# A minibinder against cytochrome c-552 Ks_3358

The surface that the binder covered on cytochrome c-552 Ks_3358, from Planctomycetota, had two parts. One was a largely nonpolar helical patch of leucine, glycine and threonine. The other was a loop in which a glutamate led into a run of methionines.

Target sequence: MKNKNTLTLALFSVTIGASAFFFGTSVSKASNIDGMKLYLQHCKTCHGVDGNPTDLGEGLGARKFADAEWQAKTSDERIIEQINEGTPEMMMPFKEKLTPEEVKALVPVVRGFKK

Starting binder, 94 residues: SSEEEAEREVERKAKRQIYITRLIIEYGREDANAGVDQLKWQIEVLKALRDEIRDNFHKPRFRYYVREMEELIAEAKKVLREAQEEQRRQRARQ

A model of the two together, with the target as the first chain:
């Protein structure tokens, strides 16, 4: 560990620099959840790329997200609950696959399909 | 009778779950990454229904449903293994 302290009588915070890199990286990743990517990975199979159910989704009774009446009467909390818990034999639960932050990031995507 | 109502309901459920499982199998062949979780979940759904029918409904037509469900469970497990292998190959390329 030679020469570091000599160069850093200015103590160029090699340690501080490392901390800044780590801190910056963590903040960037935590704030950058891509809800549309999650939707395309986990939801589109049944709910469709446009919020209209696929054949599989229709067979399982999947909600049509483009439906303005459903959008108006369904709370964000209810959407979160449905994603987390699912419906037996109809929709698999996601509470053990997605973090709470990831589930919340899906809500604006679901809302974005409203006609 | 209530026994006949139960038979009709479980038969309706069996037909629906057989149809849904065939769609999920087809989907899992086409898209390994999206299909793995759905296949795992559907295998357990179909096993539970197969066990319910096998244990509680003994007329000959229900043996047909049990046999068909067993064949679909085996096929779904095969497709699941193939999907998991493809995921493993994708991770190895990263």
């Amino acid at each position: 560990m030679k020469n570091k302290n000599t160069l850093t009588l200015a103590l160029f915070s090699v340690t501080i620099g490392a901390s800044a890199f780590f801190f910056g990286t963590s903040v960037s990743k935590a704030s950058n959840i891509d809800g549309m990517k999650l939707y395309l990975q986990h939801c589109k199979t049944c709910h469709g790329v446009d919020g209209n159910p696929t054949d599989l989704g229709e067979g399982l009774g999947a909600r049509k997200f483009a439906d303005a009446e459903w959008q108006a009467k369904t709370s964000d909390e209810r959407i979160i609950e449905q994603i987390n818990e699912g419906t037996p034999e109809m929709m698999m639960p996601f509470k053990e696959k997605l973090t709470p932050e990831e589930v919340k990031a899906l809500v604006p995507v679901v809302r974005g399909f409203k006609k | 009778s209530s026994e006949e109502e139960a038979e009709r309901e479980v038969e309706r459920k069996a037909k629906r779950q057989i149809y849904i499982t065939r769609l999920i199998i087809e989907y899992g062949r086409e898209d390994a990454n999206a299909g793995v979780d759905q296949l795992k979940w559907q295998i357990e759904v179909l096993k539970a229904l197969r066990d319910e029918i096998r244990d509680n409904f003994h007329k000959p037509r229900f043996r047909y449903y049990v046999r068909e469900m067993e064949e679909l469970i085996a096929e779904a497990k095969k497709v699941l293994r193939e999907a998991q292998e493809e995921q493993r190959r994708q991770r190895a390329r990263q």

The binder's first helix lay across target L56, G59 and L60 and reached E89, while its second helix met the loop from E89 to K97. Each round put one mutation into the template, meaning the best design up to that point. All structures and changes in binding described here were predicted, not measured.

## 1. K13→R

Relative to the starting template, K13→R made the predicted interaction much stronger. The lysine, on the first helix, had rested against target E89 and formed a salt bridge with it. Arginine kept the bridge, and binder R16 gained contact with target M90. The broad guanidinium group may have paired better with the carboxylate. R13 was carried forward.

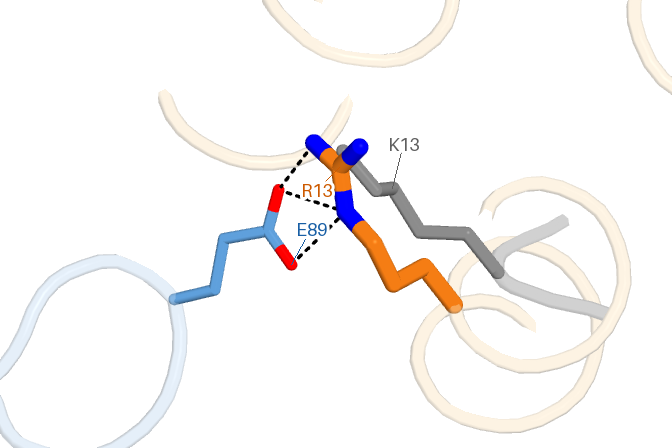
K13→R beside target E89, with the old side chain in gray, the new one in orange and the target in blue. Throughout, dashed lines are the polar contacts of just the one model drawn; the text follows the consensus of the predictions, so the two can differ.

## 2. I20→V

I20→V improved predicted binding. Both side chains sat against target L56, G59 and L60, so the smaller valine perhaps fitted that patch more comfortably. Elsewhere, binder Y27 traded contact with target L56 for a hydrogen bond to T45, and binder R16 lost a salt bridge to target E89. V20 joined the template.

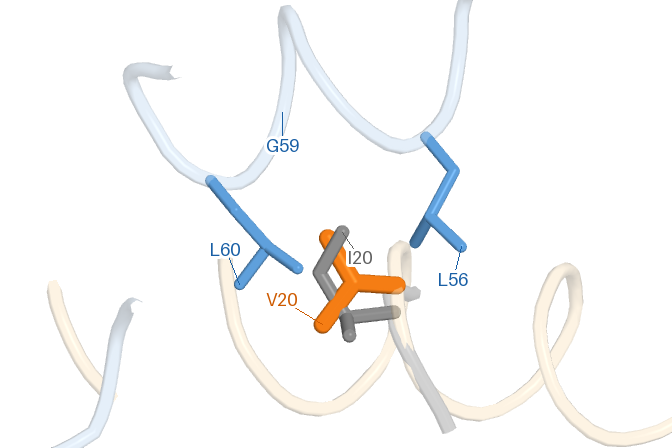
I20→V with target L56, G59 and L60.

## 3. R13→L

Against the target, R13→L was predicted to make a far worse binder. Leucine gave up the salt bridge to target E89 and found no lasting contact in its place. Binder E52 no longer sat near the like charge of E89, but any relief apparently fell well short of compensating. Arginine stayed.

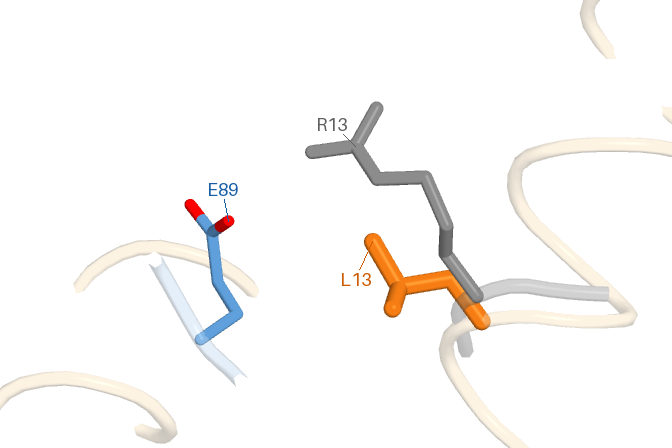
R13→L with target E89.

## 4. I24→M

The binder received I24→M, and the computed outcome was essentially no change. Methionine leaned on target L56 from the first helix, as isoleucine had. Binder Y27 swapped its hydrogen bond to target T45 for contact with L56, and binder Q38 met target M92. The longer chain seemed to offer no net advantage, and the template kept I24.

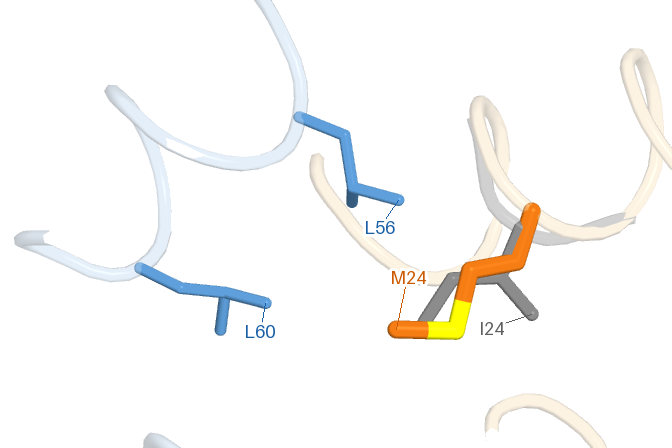
I24→M with target L56 and L60.

## 5. Q38→N

Adding Q38→N was expected to leave binding about the same. On the second helix, glutamine had only grazed target C46 and M92, and asparagine was similarly marginal beside T45 and M92. Binder Y27 shifted its hydrogen bond from target T45 to D55 and touched L56, while binder W41 lost target P93. The mutation was not kept.

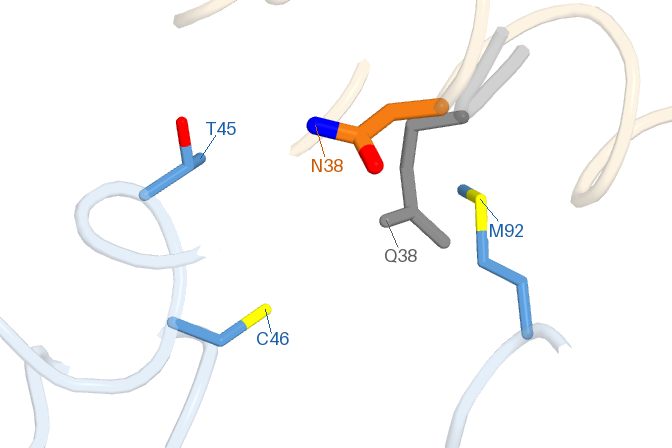
Q38→N with target T45, C46 and M92.

## 6. R13→V

Compared with the template, R13→V made the modelled interaction much weaker. As with leucine, the salt bridge to target E89 vanished, nothing replaced it, and binder E52 was no longer close to that glutamate. Both aliphatic substitutions pointed to a need for reach and positive charge here, and R13 remained.

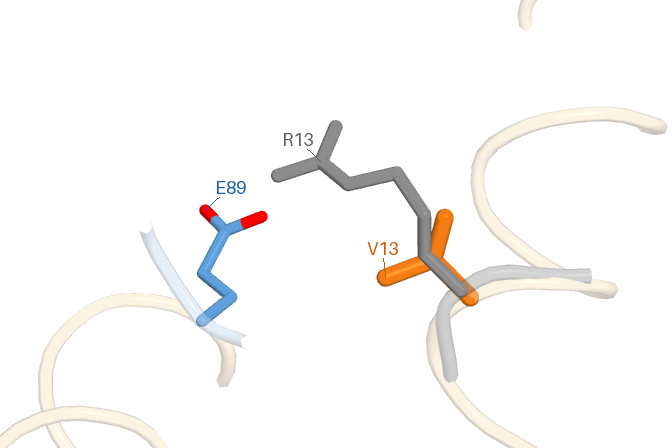
R13→V with target E89.

## 7. W41→R

W41→R weakened predicted binding. From the second helix, tryptophan had spread across the target loop from E89 through P93. Arginine hydrogen-bonded to the backbone of target T87 and M91 but lay against only M92, which binder Q38 now also touched. The new polar bonds apparently could not replace the broad indole face. W41 stayed.

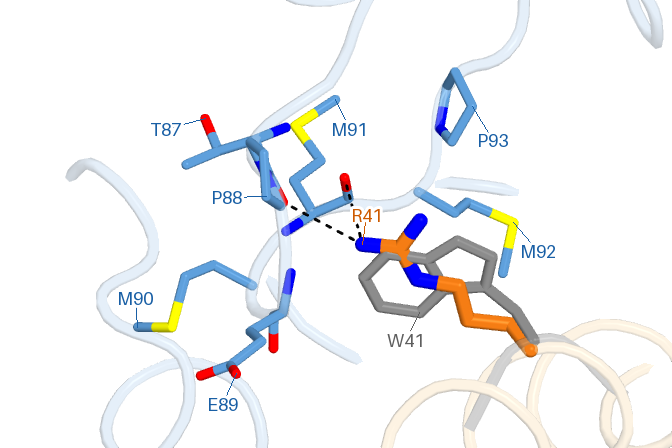
W41→R with the target loop from T87 to P93.

## 8. A34→V

A34→V made for an essentially unchanged binder in the prediction. Alanine had just brushed target T45, and valine made fuller contact with it. Meanwhile binder Y27 lost its hydrogen bond to that threonine and settled on target L56, so the effects may have cancelled. The template retained alanine.

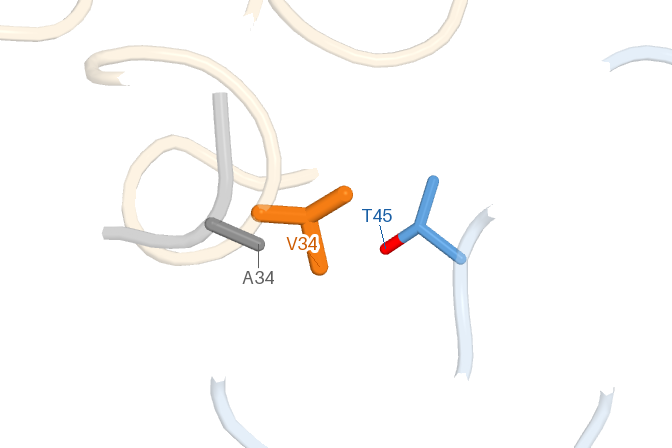
A34→V with target T45.

## 9. V20→N

With V20→N, the outcome was a steep decline in predicted binding. Asparagine held on to target L60 but lost L56 and G59, and binder Y27 again exchanged its bond to target T45 for contact with L56. An amide probably paid to shed water against these leucines without finding a polar partner. V20 was kept.

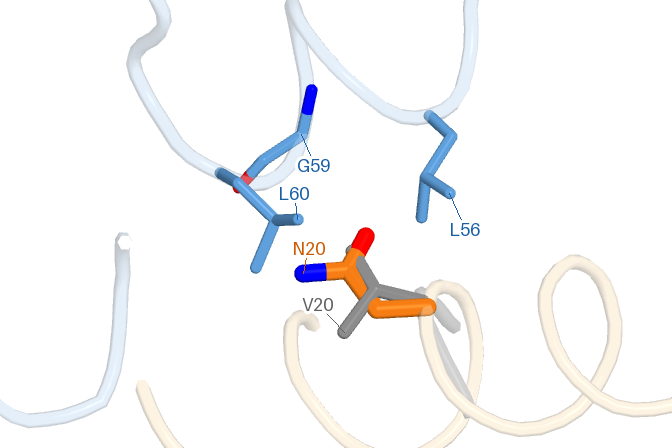
V20→N with target L56, G59 and L60.

## 10. R16→M

Putting R16→M into the first helix was expected to make binding weaker. Arginine had lain against target M90, and methionine kept that contact while adding G59, so the contacts alone did not explain the decline. Losing a positive charge near target E89 was a plausible cause. The template kept R16.

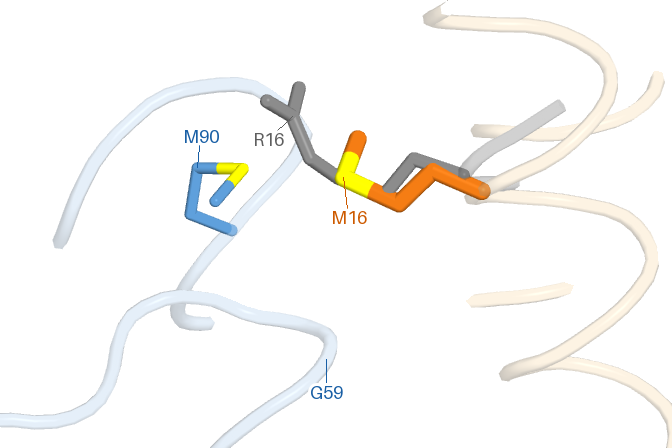
R16→M with target G59 and M90.

## 11. Q38→F

Relative to the template, Q38→F made the computed interaction weaker. Where glutamine had hardly reached the target, phenylalanine pressed against its T45, C46 and M92. More contact did not help, perhaps because the ring crowded a site that had tolerated both amides. Q38 remained.

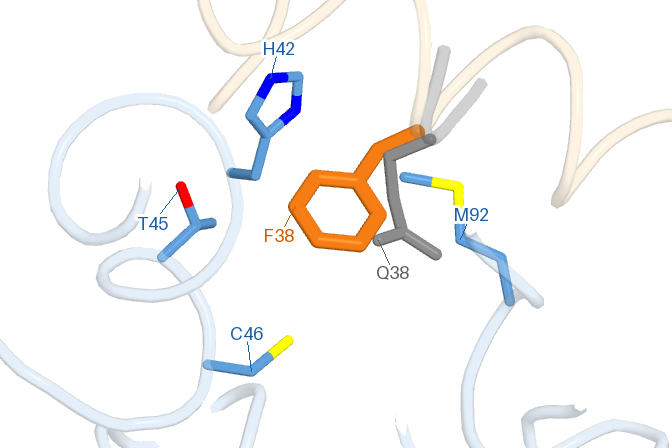
Q38→F with target H42, T45, C46 and M92.

## 12. K78→E

K78→E had no appreciable effect on predicted binding. The position lay on the third helix, where neither side chain engaged the target, so the charge reversal was presumably too remote to matter. Binder Y27 gave up its bond to target T45 for contact with L56 even here, suggesting that the bond was easily displaced. The mutation was left out.

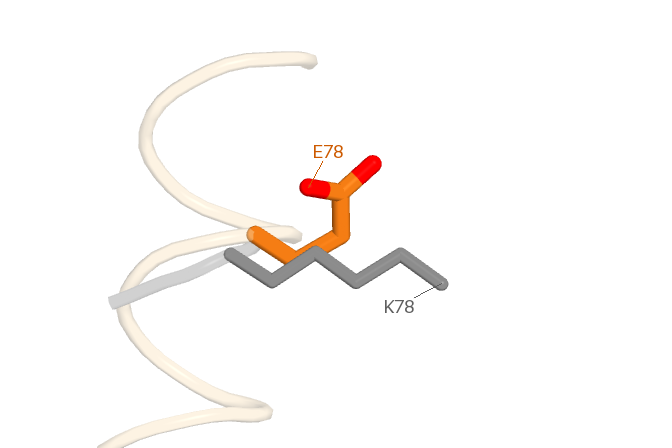
K78→E, with no target residue close enough to be drawn.

## 13. R16→E

Against the target, R16→E made for a far worse binder in the model. Glutamate lost the contact with target M90 and formed no stable alternative. With arginine best, neutral methionine worse and glutamate far worse, the series suggested that this position felt the negative charge of target E89. R16 stayed.

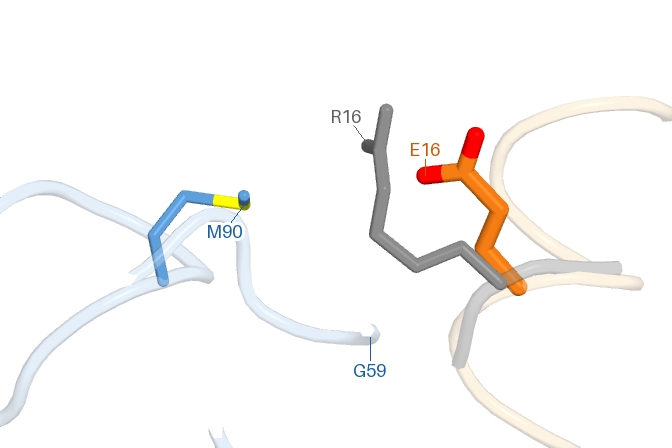
R16→E with target G59 and M90.

## 14. Q17→H

The first helix received Q17→H, and the result was little or no change in predicted binding. Glutamine's hydrogen bond to the backbone of target E89 gave way to histidine resting against that residue. Binder R16 gained a hydrogen bond to the backbone of target G59, possibly compensating, while binder Y27 traded its bond to target T45 for contact with L56. Q17 was retained.

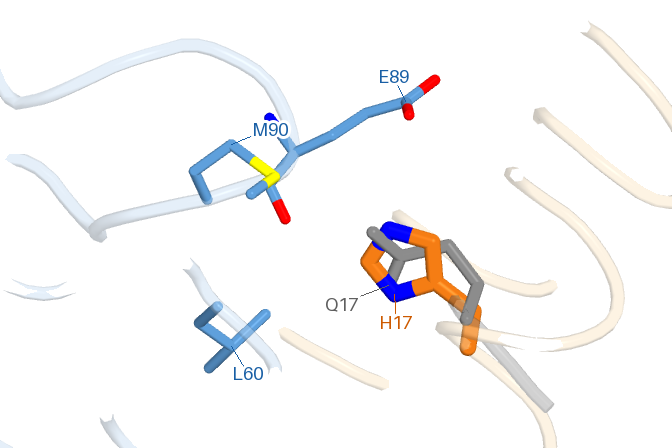
Q17→H with target L60, E89 and M90.

## 15. Y27→V

Adding Y27→V was expected to make binding tighter. Valine kept this first-helix position against target T45 without tyrosine's hydrogen bond, and binder R16 regained its salt bridge to target E89. That hydrogen bond had often disappeared at no evident cost, and a compact side chain may have let the helix seat better. V27 entered the template.

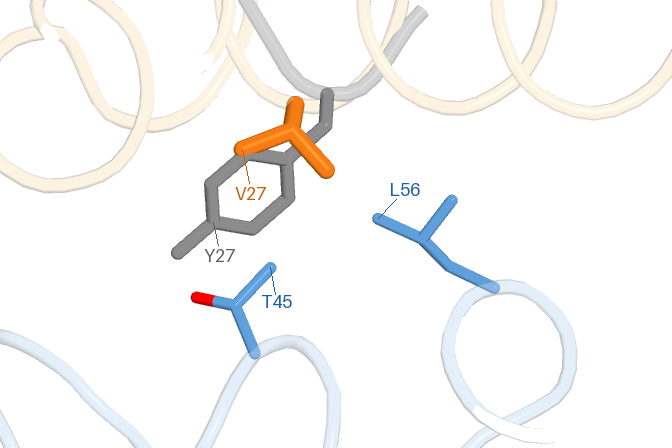
Y27→V with target T45 and L56.

## 16. W41→S

Set against the new template, W41→S made the predicted interaction weaker. Of the target loop that tryptophan had covered, serine reached only M92. Binder Q38 also met that methionine, and binder R16 lost its bridge to target E89. As with W41→R, reduced coverage of the loop seemed the likely cost. Tryptophan was kept.

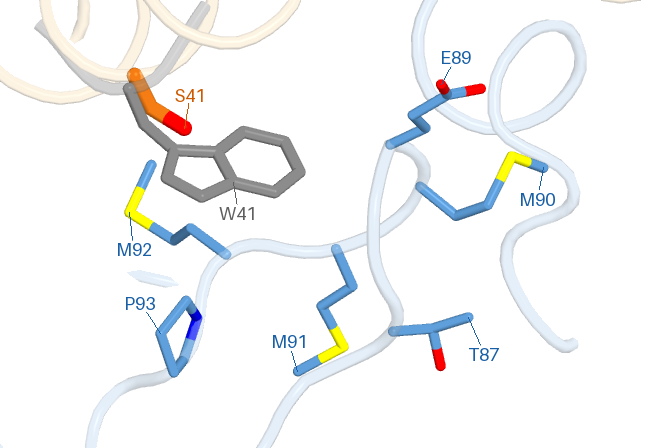
W41→S with target T87 and E89 through P93.

## The final design

The best design overall combined K13→R + I20→V + Y27→V. Its predicted binding ranked far above that of the start, and its interface was modelled with confidence.

Final sequence: SSEEEAEREVERRAKRQIYVTRLIIEVGREDANAGVDQLKWQIEVLKALRDEIRDNFHKPRFRYYVREMEELIAEAKKVLREAQEEQRRQRARQ

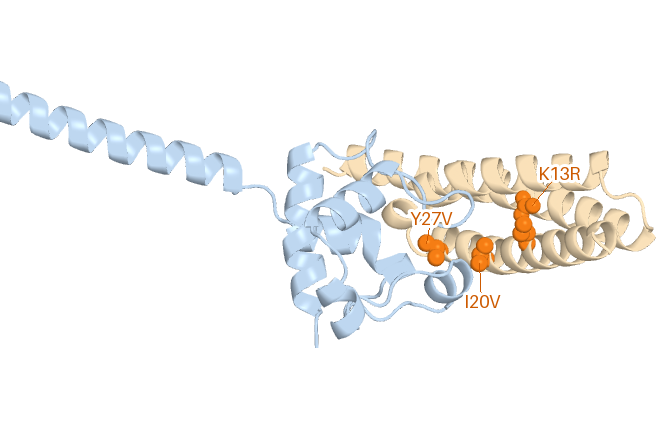
The whole final complex, with the target in pale blue, the binder in pale orange and the side chains that differ from the start as orange spheres.

## What this target wants from a binder

Near target E89, the predictions favored long, positively charged side chains, with arginine the best tried at binder positions 13 and 16. Over the methionine-rich loop, they favored the broad aromatic face of binder W41. Binder D37, which paired with target K97, and binder V45 also contacted that loop but were never varied.

On the helical patch, compact nonpolar residues did best: binder V20 against target L56, G59 and L60, and binder V27 against target T45. Between them, binder L23 and I24 covered target L56. Binder positions 17, 24, 34 and 78 tolerated the replacement tried at each.

The predictions argued against aliphatic residues at binder position 13, a neutral or especially an acidic residue at 16, a polar amide at 20, a bulky ring at 38, and polar substitutes for the tryptophan at 41.